# Tuning an antibody against VexR, side chain by side chain

How do you cover a greasy patch that is surrounded by charges? That is the problem posed by this mostly helical site on VexR, the transcriptional repressor of a multidrug and detergent efflux pump in *Shewanella*. Its hydrophobic side chains sit among glutamates and arginines, so a charge that attracts one neighbor may repel the next.

The target sequence: MDSKRDLILRSAEKIIATEGLHNLSMQKLAVDAGVAAGTIYRYFKDKEDLIIKLRKDVLQQIASKLLENIDEGSFDEKFRRLWFNIVELGREQSHANLSFAQYSHLPGVDAPEHQAFEREIFQPLHQLFEQAKGQGVIQPLNNALLFSIAFEPAVAIAKRLRRGHLQCTEHEIQQACELCLQAISVTL

The starting binder, an antibody Fv: VH: EVQLVQSGAEVKKPGESLKISCKGSGYGSTALVVGWVRQMPGKGLEWMGMISRILSKTYYSEKFKVQVTISADKSISTAYLQWSSLKASDTAMYYCARSNYDNFLVYFYWGQGTLVTVSS VL: DIVMTQTPLSLSVTPGQPASISCRSSQSVLYNNNTNLLHWYLQKPGQSPQLLIYEASNRASGVPDRFSGSGSGTDFTLKISRVEAEDVGVYYCMQDLQPPFTFGQGTKVEIK

Backbone model:
């Protein structure tokens, strides 16, 4: 069950990453995954159902990478870990996986039910920030504002690095992370 | 706690190739930067170079730039130091060292060292 | 390259007495007018190096408070308020302001 379902999802992801969404068909998917077409329909009703399940699966993989080791250390250590995980993920280019940018363009990612799923998946991050606010470590702002201030610069930096449009030193990238952390921290 | 385990001691002849490893485990196994340090018998520490995960760059001291290659797997959980052709002057202890997420370039963690002996 | 010069290169200390080690860099290691990128390592006999002090004055986790670092720019000092037997070894300063990163020559500390 999970083995063949996962194989089909990985094949769909590869086809979209290399050839685009419009080149994905159930027939092509069967050929690439090395399964009979009937096997695909055992797991996925149609292309729309496949895309729904694929975007959830890809989001889970993204969240797993972003939240790696988030339970360890001080808030500042957890923040720096997440910040650099965002940069690394945003720099990644793979023929087998969707980039974060490609994920963000999948049909339905902005739908309310998918956004609710996103919030559920990232609940550990929300809880981390609520705890930090309660302890007076960071500004008592809405989490969406805090995430925008602290993490969107990491996304932008990752894009520039991926495209070769940014050259910086190891100290400069470290300082960029510290500036983002300082921007949300309670100053004494 | 972070643990860095290096591959075992090596006895080689001049002209042979060698690749030694440094594997991290525990909290810091996904370190951002891994450095390599040489210590010749009875001598001080020499920085050889480092590999950075975030900038995808490898840095070398000029002395070692053509002598060795520093590499790592994708996650930099294992880093490597390799020679294509060893010399007797490569006889030394080799340490790997890793940063943490508080200071990405400061070596908080050190491997146990790999003794490389090159003799005919 | 930034040259790191340690003095003395060897130090013999009566147990319980203080020790002081100097490190001078050939150019300032003060980054962004804020952070001195100067670190101190100890290599005990037969062991790997271990971090003592980072960014001139911060003790690494588990380092006793008898160790302290001070200084800024080009001149730095490591002090041991009361030398103990386990403090013997070679002390190195190191800069990471710019590649190539560089160590001082080392200061060997022995007990009299």
């Amino acid at each position: 069950m999970d083995s063949k379902r996962d194989l089909i999802l990985r094949s769909a992801e590869k086809i979209i990453a290399t050839e685009g969404l419009h080149n994905l068909s159930m027939q092509k998917l069967a050929v690439d995954a090395g399964v009979a077409a009937g096997t695909i329909y055992r797991y996925f009703k149609d292309k729309e159902d496949l895309i729904i399940k694929l975007r959830k699966d890809v989001l889970q993989q993204i969240a797993s990478k972003l939240l790696e080791n988030i339970d360890e250390g001080s808030f500042d250590e957890k923040f720096r870990r997440l910040w650099f995980n965002i940069v690394e993920l945003g720099r990644e280019q793979s023929h087998a996986n969707l980039s974060f940018a490609q994920y963000s363009h999948l049909p339905g990612v902005d739908a309310p039910e998918h956004q609710a799923f996103e919030r559920e998946i990232f609940q550990p991050l929300h809880q981390l920030f609520e705890q930090a606010k309660g302890q007076g470590v960071i500004q008592p702002l809405n989490n969406a504002l805090l995430f925008s201030i602290a993490f969107e610069p990491a996304v932008a930096i990752a894009k520039r690095l991926r495209r070769g449009h940014l050259q910086c030193t190891e100290h400069e990238i470290q300082q960029a992370c510290e500036l983002c952390l300082q921007a949300i921290s309670v100053t004494l | 706690e972070v643990q860095l385990v290096q591959s075992g001691a090596e006895v080689k002849k001049p002209g042979e190739s060698l690749k030694i490893s440094c594997k991290g485990s525990g909290y810091g196994s996904t370190a951002l930067v891994v450095g390599w340090v040489r210590q010749m018998p009875g001598k001080g520490l020499e920085w050889m170079g480092m590999i950075s995960r975030i900038l995808s760059k490898t840095y070398y001291s000029e002395k070692f730039k053509v002598q060795v290659t520093i590499s790592a797997d994708k996650s930099i959980s294992t880093a490597y130091l390799q020679w294509s052709s060893l010399k007797a002057s490569d006889t030394a202890m080799y340490y790997c060292a890793r940063s943490n997420y508080d200071n990405f370039l400061v070596y908080f963690y050190w491997g146990q060292g790999t003794l490389v002996t090159v003799s005919s | 390259d930034i040259v790191m010069t340690q003095t003395p290169l060897s130090l013999s200390v009566t147990p319980g007495q203080p020790a002081s080690i100097s490190c001078r860099s050939s150019q300032s290691v003060l980054y962004n007018n804020n952070t001195n990128l100067l670190h101190w390592y100890l290599q005990k006999p037969g062991q790997s190096p271990q971090l003592l002090i980072y960014e001139a004055s911060n003790r690494a986790s588990g380092v006793p408070d008898r160790f302290s670092g001070s200084g800024s720019g080009t001149d730095f000092t490591l002090k041991i308020s009361r030398v103990e037997a386990e403090d013997v070894g070679v002390y190195y300063c190191m800069q990471d302001l710019q590649p190539p990163f560089t160590f001082g020559q080392g200061t060997k500390v022995e007990i009299k």

Residues are numbered sequentially along each chain, not by an antibody scheme. All structures and binding outcomes here are computed, not measured. Each round is compared with the parent sequence, the best design so far.

## Round 1: heavy-chain Thr30Lys and light-chain Asn32Ser

Together, these substitutions help predicted binding, and both are carried forward. In CDR-H1, Thr30 only grazes the target's Asn69, whereas the longer, positive lysine forms a salt bridge with Glu68 next door. Light-chain position 32 brushes VexR's Gln175 before and after. The bridge is the visible difference, but a paired change cannot assign credit.

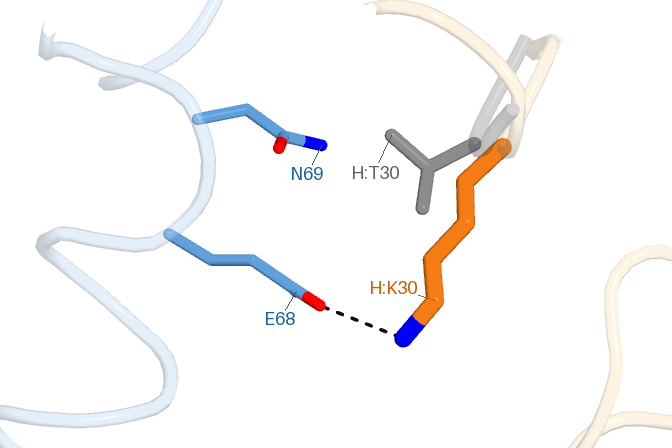
Heavy-chain Thr30Lys, with the old side chain in gray, the new one in orange, and target residues Glu68 and Asn69 in blue. These views use one predicted model apiece and draw its polar contacts as dashes; the text follows the consensus of the predictions, so the two can differ.

## Round 2: heavy-chain Asp102Lys

The computed verdict is improved binding, so Lys102 joins the parent sequence. The CDR-H3 aspartate forms a salt bridge with the target's Arg80 but lies near its negative Glu77. Lysine rests against Arg80 despite their like charges, and a backbone hydrogen bond to VexR's Gln174 appears. That bond and relief from Glu77 plausibly outweigh the lost bridge.

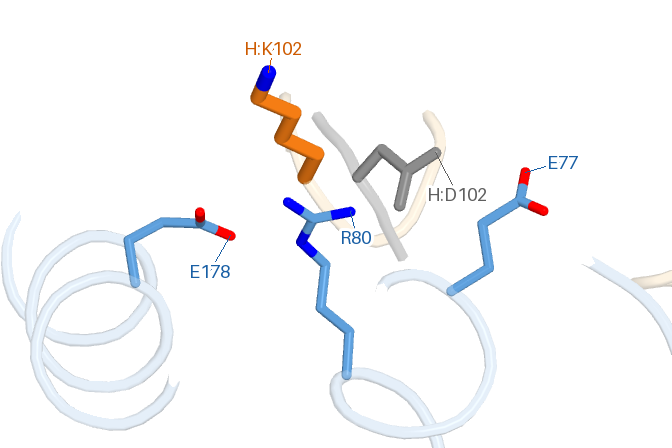
Heavy-chain Asp102Lys beside target residues Glu77, Arg80 and Glu178.

## Round 3: heavy-chain Thr58Ile

Thr58Ile leaves predicted binding essentially unchanged, and threonine stays. Neither side chain at this CDR-H2 position keeps in contact with VexR, so the extra hydrophobic surface probably has nothing to cover.

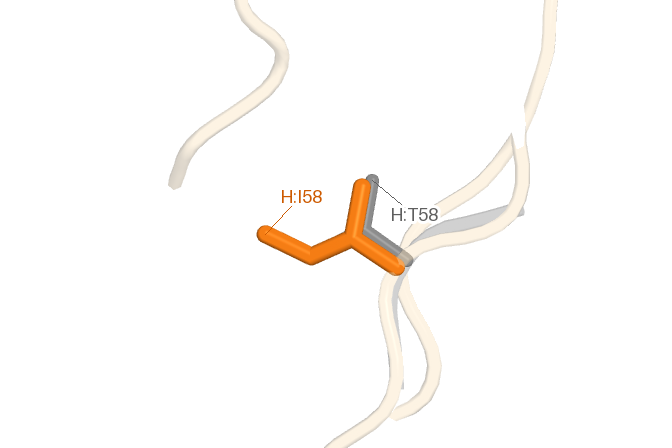
Heavy-chain Thr58Ile, with no target residue near enough to draw.

## Round 4: heavy-chain Phe104Leu

This variant is predicted to be on par with the parent sequence and is not adopted. In CDR-H3, Phe104 lies against the target's Phe84, Glu170, Ile173 and Gln174. The smaller leucine loses Ile173 but keeps the rest, including a backbone hydrogen bond to Gln174. New packing elsewhere, such as heavy-chain Ile54 against VexR's Val87, may compensate.

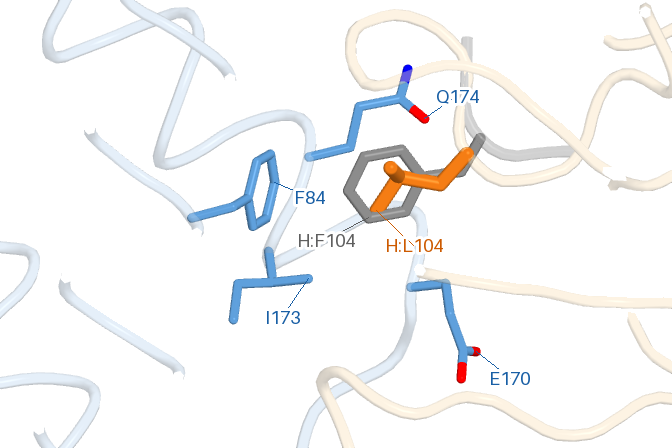
Heavy-chain Phe104Leu among target residues Phe84, Glu170, Ile173 and Gln174.

## Round 5: heavy-chain Ser99Gly

Ser99Gly is a keeper, with better modelled binding. Neither residue makes lasting contact with the target, although heavy-chain Ile54 now reaches VexR's Val87. Glycine's flexible backbone might let CDR-H3 settle differently, but direct contacts do not explain the gain.

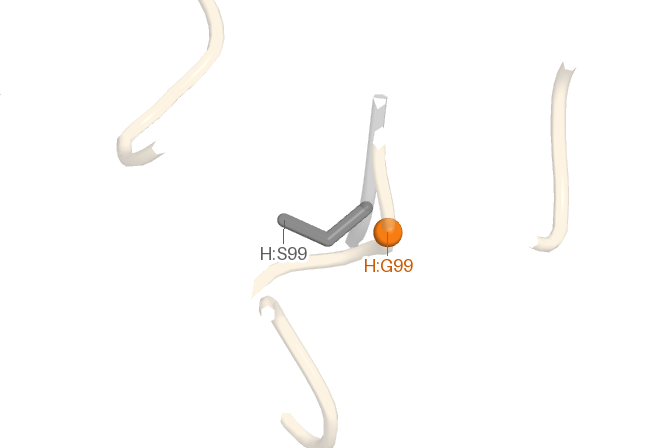
Heavy-chain Ser99Gly, with no target residue within drawing range.

## Round 6: heavy-chain Leu55His

The Leu55His variant shows poorer predicted binding and is set aside. Leucine in CDR-H2 nestles among the target's Leu161, Cys168, Thr169, Glu170 and Ile173. Histidine hydrogen-bonds to Glu170 and the Cys168 backbone but lets go of Leu161, Thr169 and Ile173, and neighboring packing also thins. The polar bonds apparently cannot repay the lost hydrophobic fit.

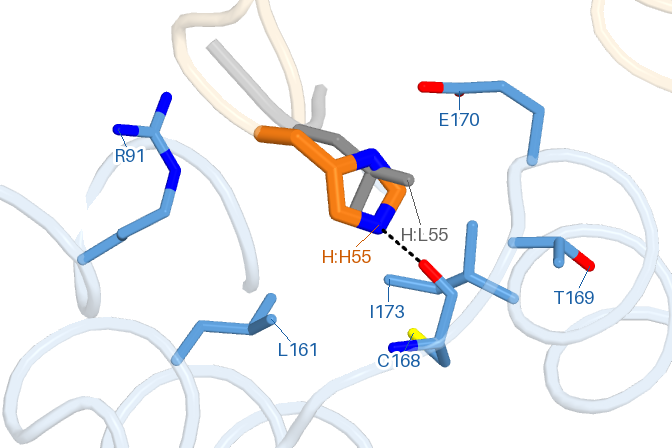
Heavy-chain Leu55His with target residues including Leu161, Cys168, Glu170 and Ile173.

## Round 7: heavy-chain Phe104Leu, with Gly99 in place

On the updated parent sequence, Phe104Leu neither helps nor hurts predicted binding, so phenylalanine remains. Leucine keeps the packing and backbone hydrogen bond with VexR's Gln174, while losing its Phe84 and Ile173. Those ring contacts therefore look dispensable.

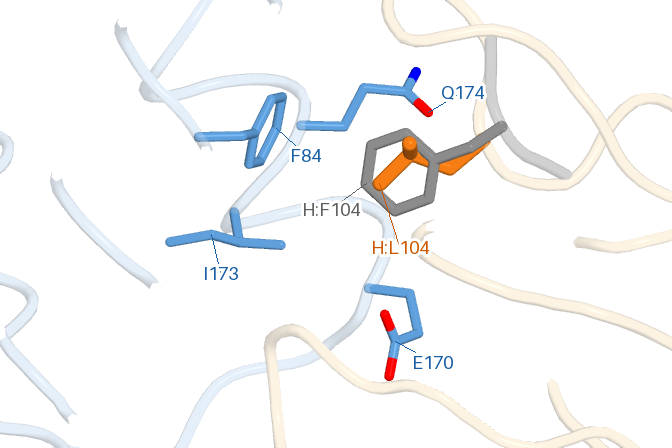
Heavy-chain Phe104Leu facing target residues Phe84, Glu170, Ile173 and Gln174.

## Round 8: heavy-chain Leu32Met and Tyr101Glu

The computed verdict is worse binding, and neither substitution is kept. Methionine preserves Leu32's contact with the target's Phe84. In CDR-H3, Tyr101 spans VexR's Arg80, Arg81 and Phe84, while glutamate gains a salt bridge to Arg81 but no longer reaches Phe84. A broad ring may suit this surface better than a charge, though methionine could share the blame.

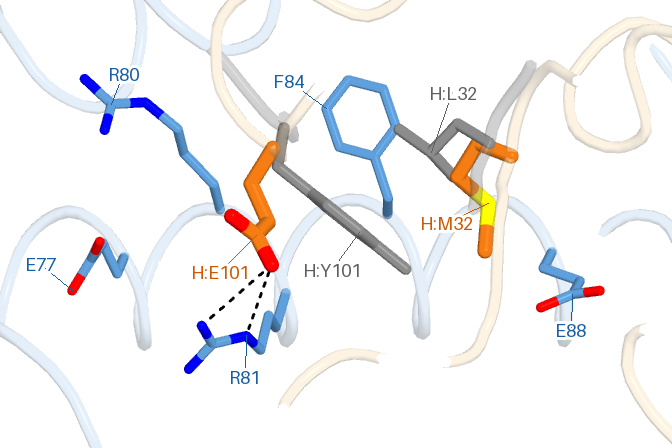
Heavy-chain Tyr101Glu and Leu32Met near target residues including Arg80, Arg81 and Phe84.

## Round 9: heavy-chain Arg53Val and Ile54Phe

This pair weakens predicted binding, so the parent sequence stands. Valine gives up Arg53's packing and salt bridge with the target's Glu88, although heavy-chain Lys74 picks up a bridge there. Phenylalanine retains Ile54's contacts with VexR's Phe84, Val87 and Ile173, but heavy-chain Leu55 and Phe104 both lose Ile173. The cost could come from the missing arginine, crowding by the ring, or both.

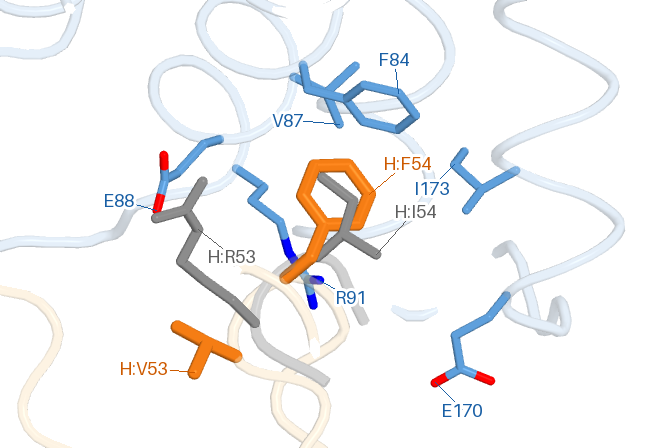
Heavy-chain Ile54Phe and Arg53Val with target residues including Phe84, Val87, Glu88 and Ile173.

## Round 10: heavy-chain Lys102Pro and light-chain Asp96Ser

This variant is expected to bind far more poorly than the parent sequence and is discarded. Proline still touches the target's Arg80, but the backbone hydrogen bond to its Gln174 disappears. Light-chain position 96 keeps its backbone bond to VexR's His171. Proline lacks an amide hydrogen and restricts loop shape, making it a plausible culprit, but it is not tested alone.

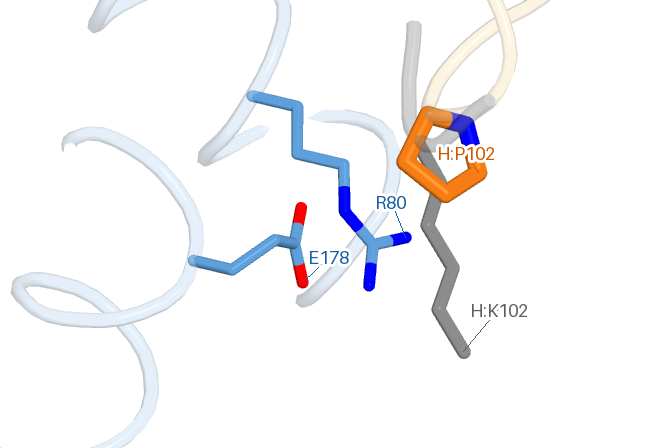
Heavy-chain Lys102Pro beside target residues Arg80 and Glu178.

## Round 11: heavy-chain Ser52Asn and Tyr101Trp

This pair is one to drop, with far worse modelled binding. Locally, little seems lost: asparagine keeps Ser52's hydrogen bond to the target's Glu170, and tryptophan touches the same residues as Tyr101. However, heavy-chain Ile54 loses VexR's Val87 and Ile173, and heavy-chain Leu55 also loses Ile173. Either larger side chain may be nudging CDR-H2 off the hydrophobic patch.

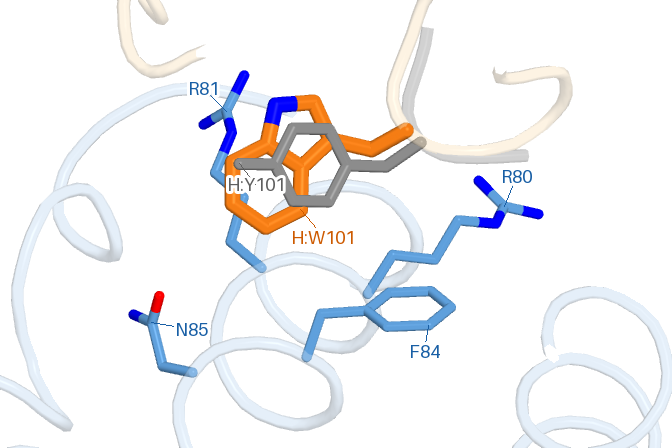
Heavy-chain Tyr101Trp with target residues Arg80, Arg81, Phe84 and Asn85.

## Round 12: heavy-chain Lys30Thr

The Lys30Thr variant shows about the same predicted binding, and lysine stays. Reverting trades the salt bridge with the target's Glu68 for a glancing touch on its Asn69. The bridge appears unnecessary in this background, a caution against crediting it for round 1.

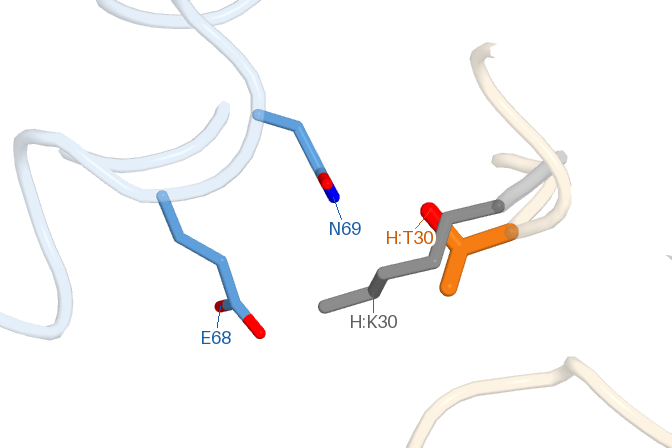
Heavy-chain Lys30Thr beside target residues Glu68 and Asn69.

## Round 13: heavy-chain Ile54Tyr

Ile54Tyr hurts predicted binding and is not kept. Tyrosine preserves contact with the target's Phe84 and a backbone hydrogen bond to its Arg91, but loses Val87 and Ile173. Heavy-chain Leu55 also slips off VexR's Cys168 and Thr169. As round 9 hints, compact isoleucine seems to fit here better than an aromatic ring.

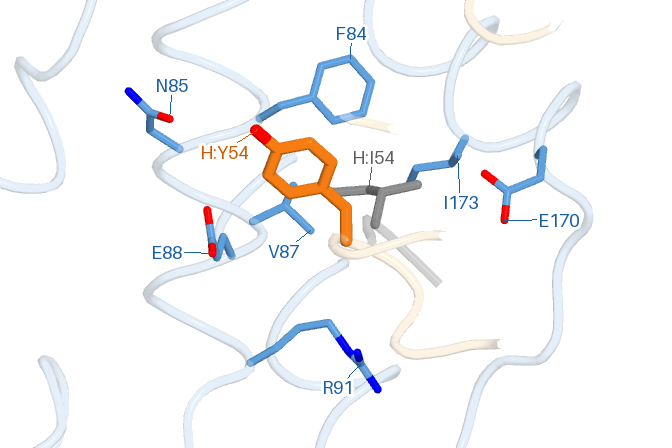
Heavy-chain Ile54Tyr with target residues including Phe84, Val87, Arg91 and Ile173.

## Round 14: heavy-chain Phe104Tyr

Computed binding holds steady, and phenylalanine stays. Tyrosine adds hydrogen bonds to the side chain and backbone of the target's Glu170 but loses its Ile173. Meanwhile, heavy-chain Lys102 loses its backbone bond to VexR's Gln174. The gains and losses may simply cancel.

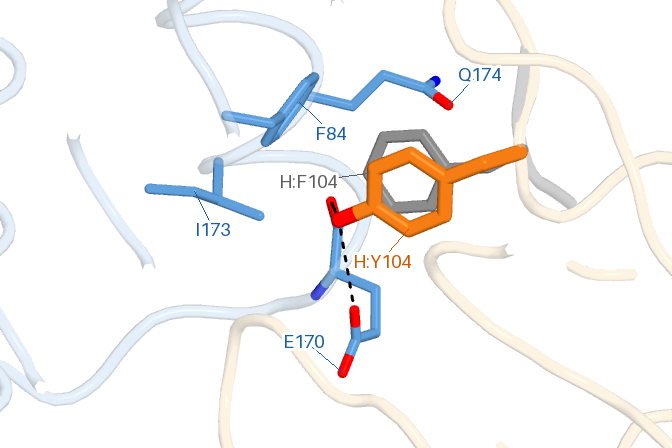
Heavy-chain Phe104Tyr among target residues Phe84, Glu170, Ile173 and Gln174.

## Heavy-chain Thr30Lys, Ser99Gly and Asp102Lys with light-chain Asn32Ser

The best design overall is the round 5 variant, which carries these four substitutions. It is predicted to bind far better than the start, with a confidently modelled interface.

Its sequence: VH: EVQLVQSGAEVKKPGESLKISCKGSGYGSKALVVGWVRQMPGKGLEWMGMISRILSKTYYSEKFKVQVTISADKSISTAYLQWSSLKASDTAMYYCARGNYKNFLVYFYWGQGTLVTVSS VL: DIVMTQTPLSLSVTPGQPASISCRSSQSVLYSNNTNLLHWYLQKPGQSPQLLIYEASNRASGVPDRFSGSGSGTDFTLKISRVEAEDVGVYYCMQDLQPPFTFGQGTKVEIK

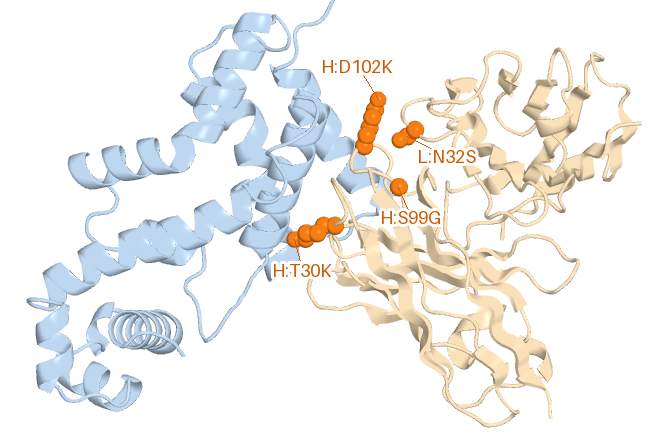
The whole final complex, with VexR in pale blue, the antibody in pale orange, and side chains that differ from the start as orange spheres.

## What VexR wants from a binder

The predictions favor aliphatic side chains at heavy-chain positions 54 and 55, covering the target's Phe84, Val87, Leu161 and Ile173. Polar partners surround them: heavy-chain Ser52 and Tyr59 bond to VexR's Glu170, Arg53 to its Glu88, and Ser56 to its Arg91. Heavy-chain Tyr27 holds the target's Glu72, Gly73 and Arg81, while the light chain meets its His171 and Gln175.

In CDR-H3, they favor glycine at 99, tyrosine at 101 across the target's arginines and Phe84, and lysine over aspartate at 102, with a backbone bond to VexR's Gln174. There is latitude at heavy-chain positions 30 and 58, and at 104, where phenylalanine, leucine and tyrosine fare alike.

They disfavor histidine at heavy-chain 55 and tyrosine at 54. Paired substitutions also cast suspicion on proline at 102, removing Arg53, glutamate at 101, and extra bulk at 52, 54 or 101. In these models, a new hydrogen bond or salt bridge seldom pays when hydrophobic packing is lost along the way.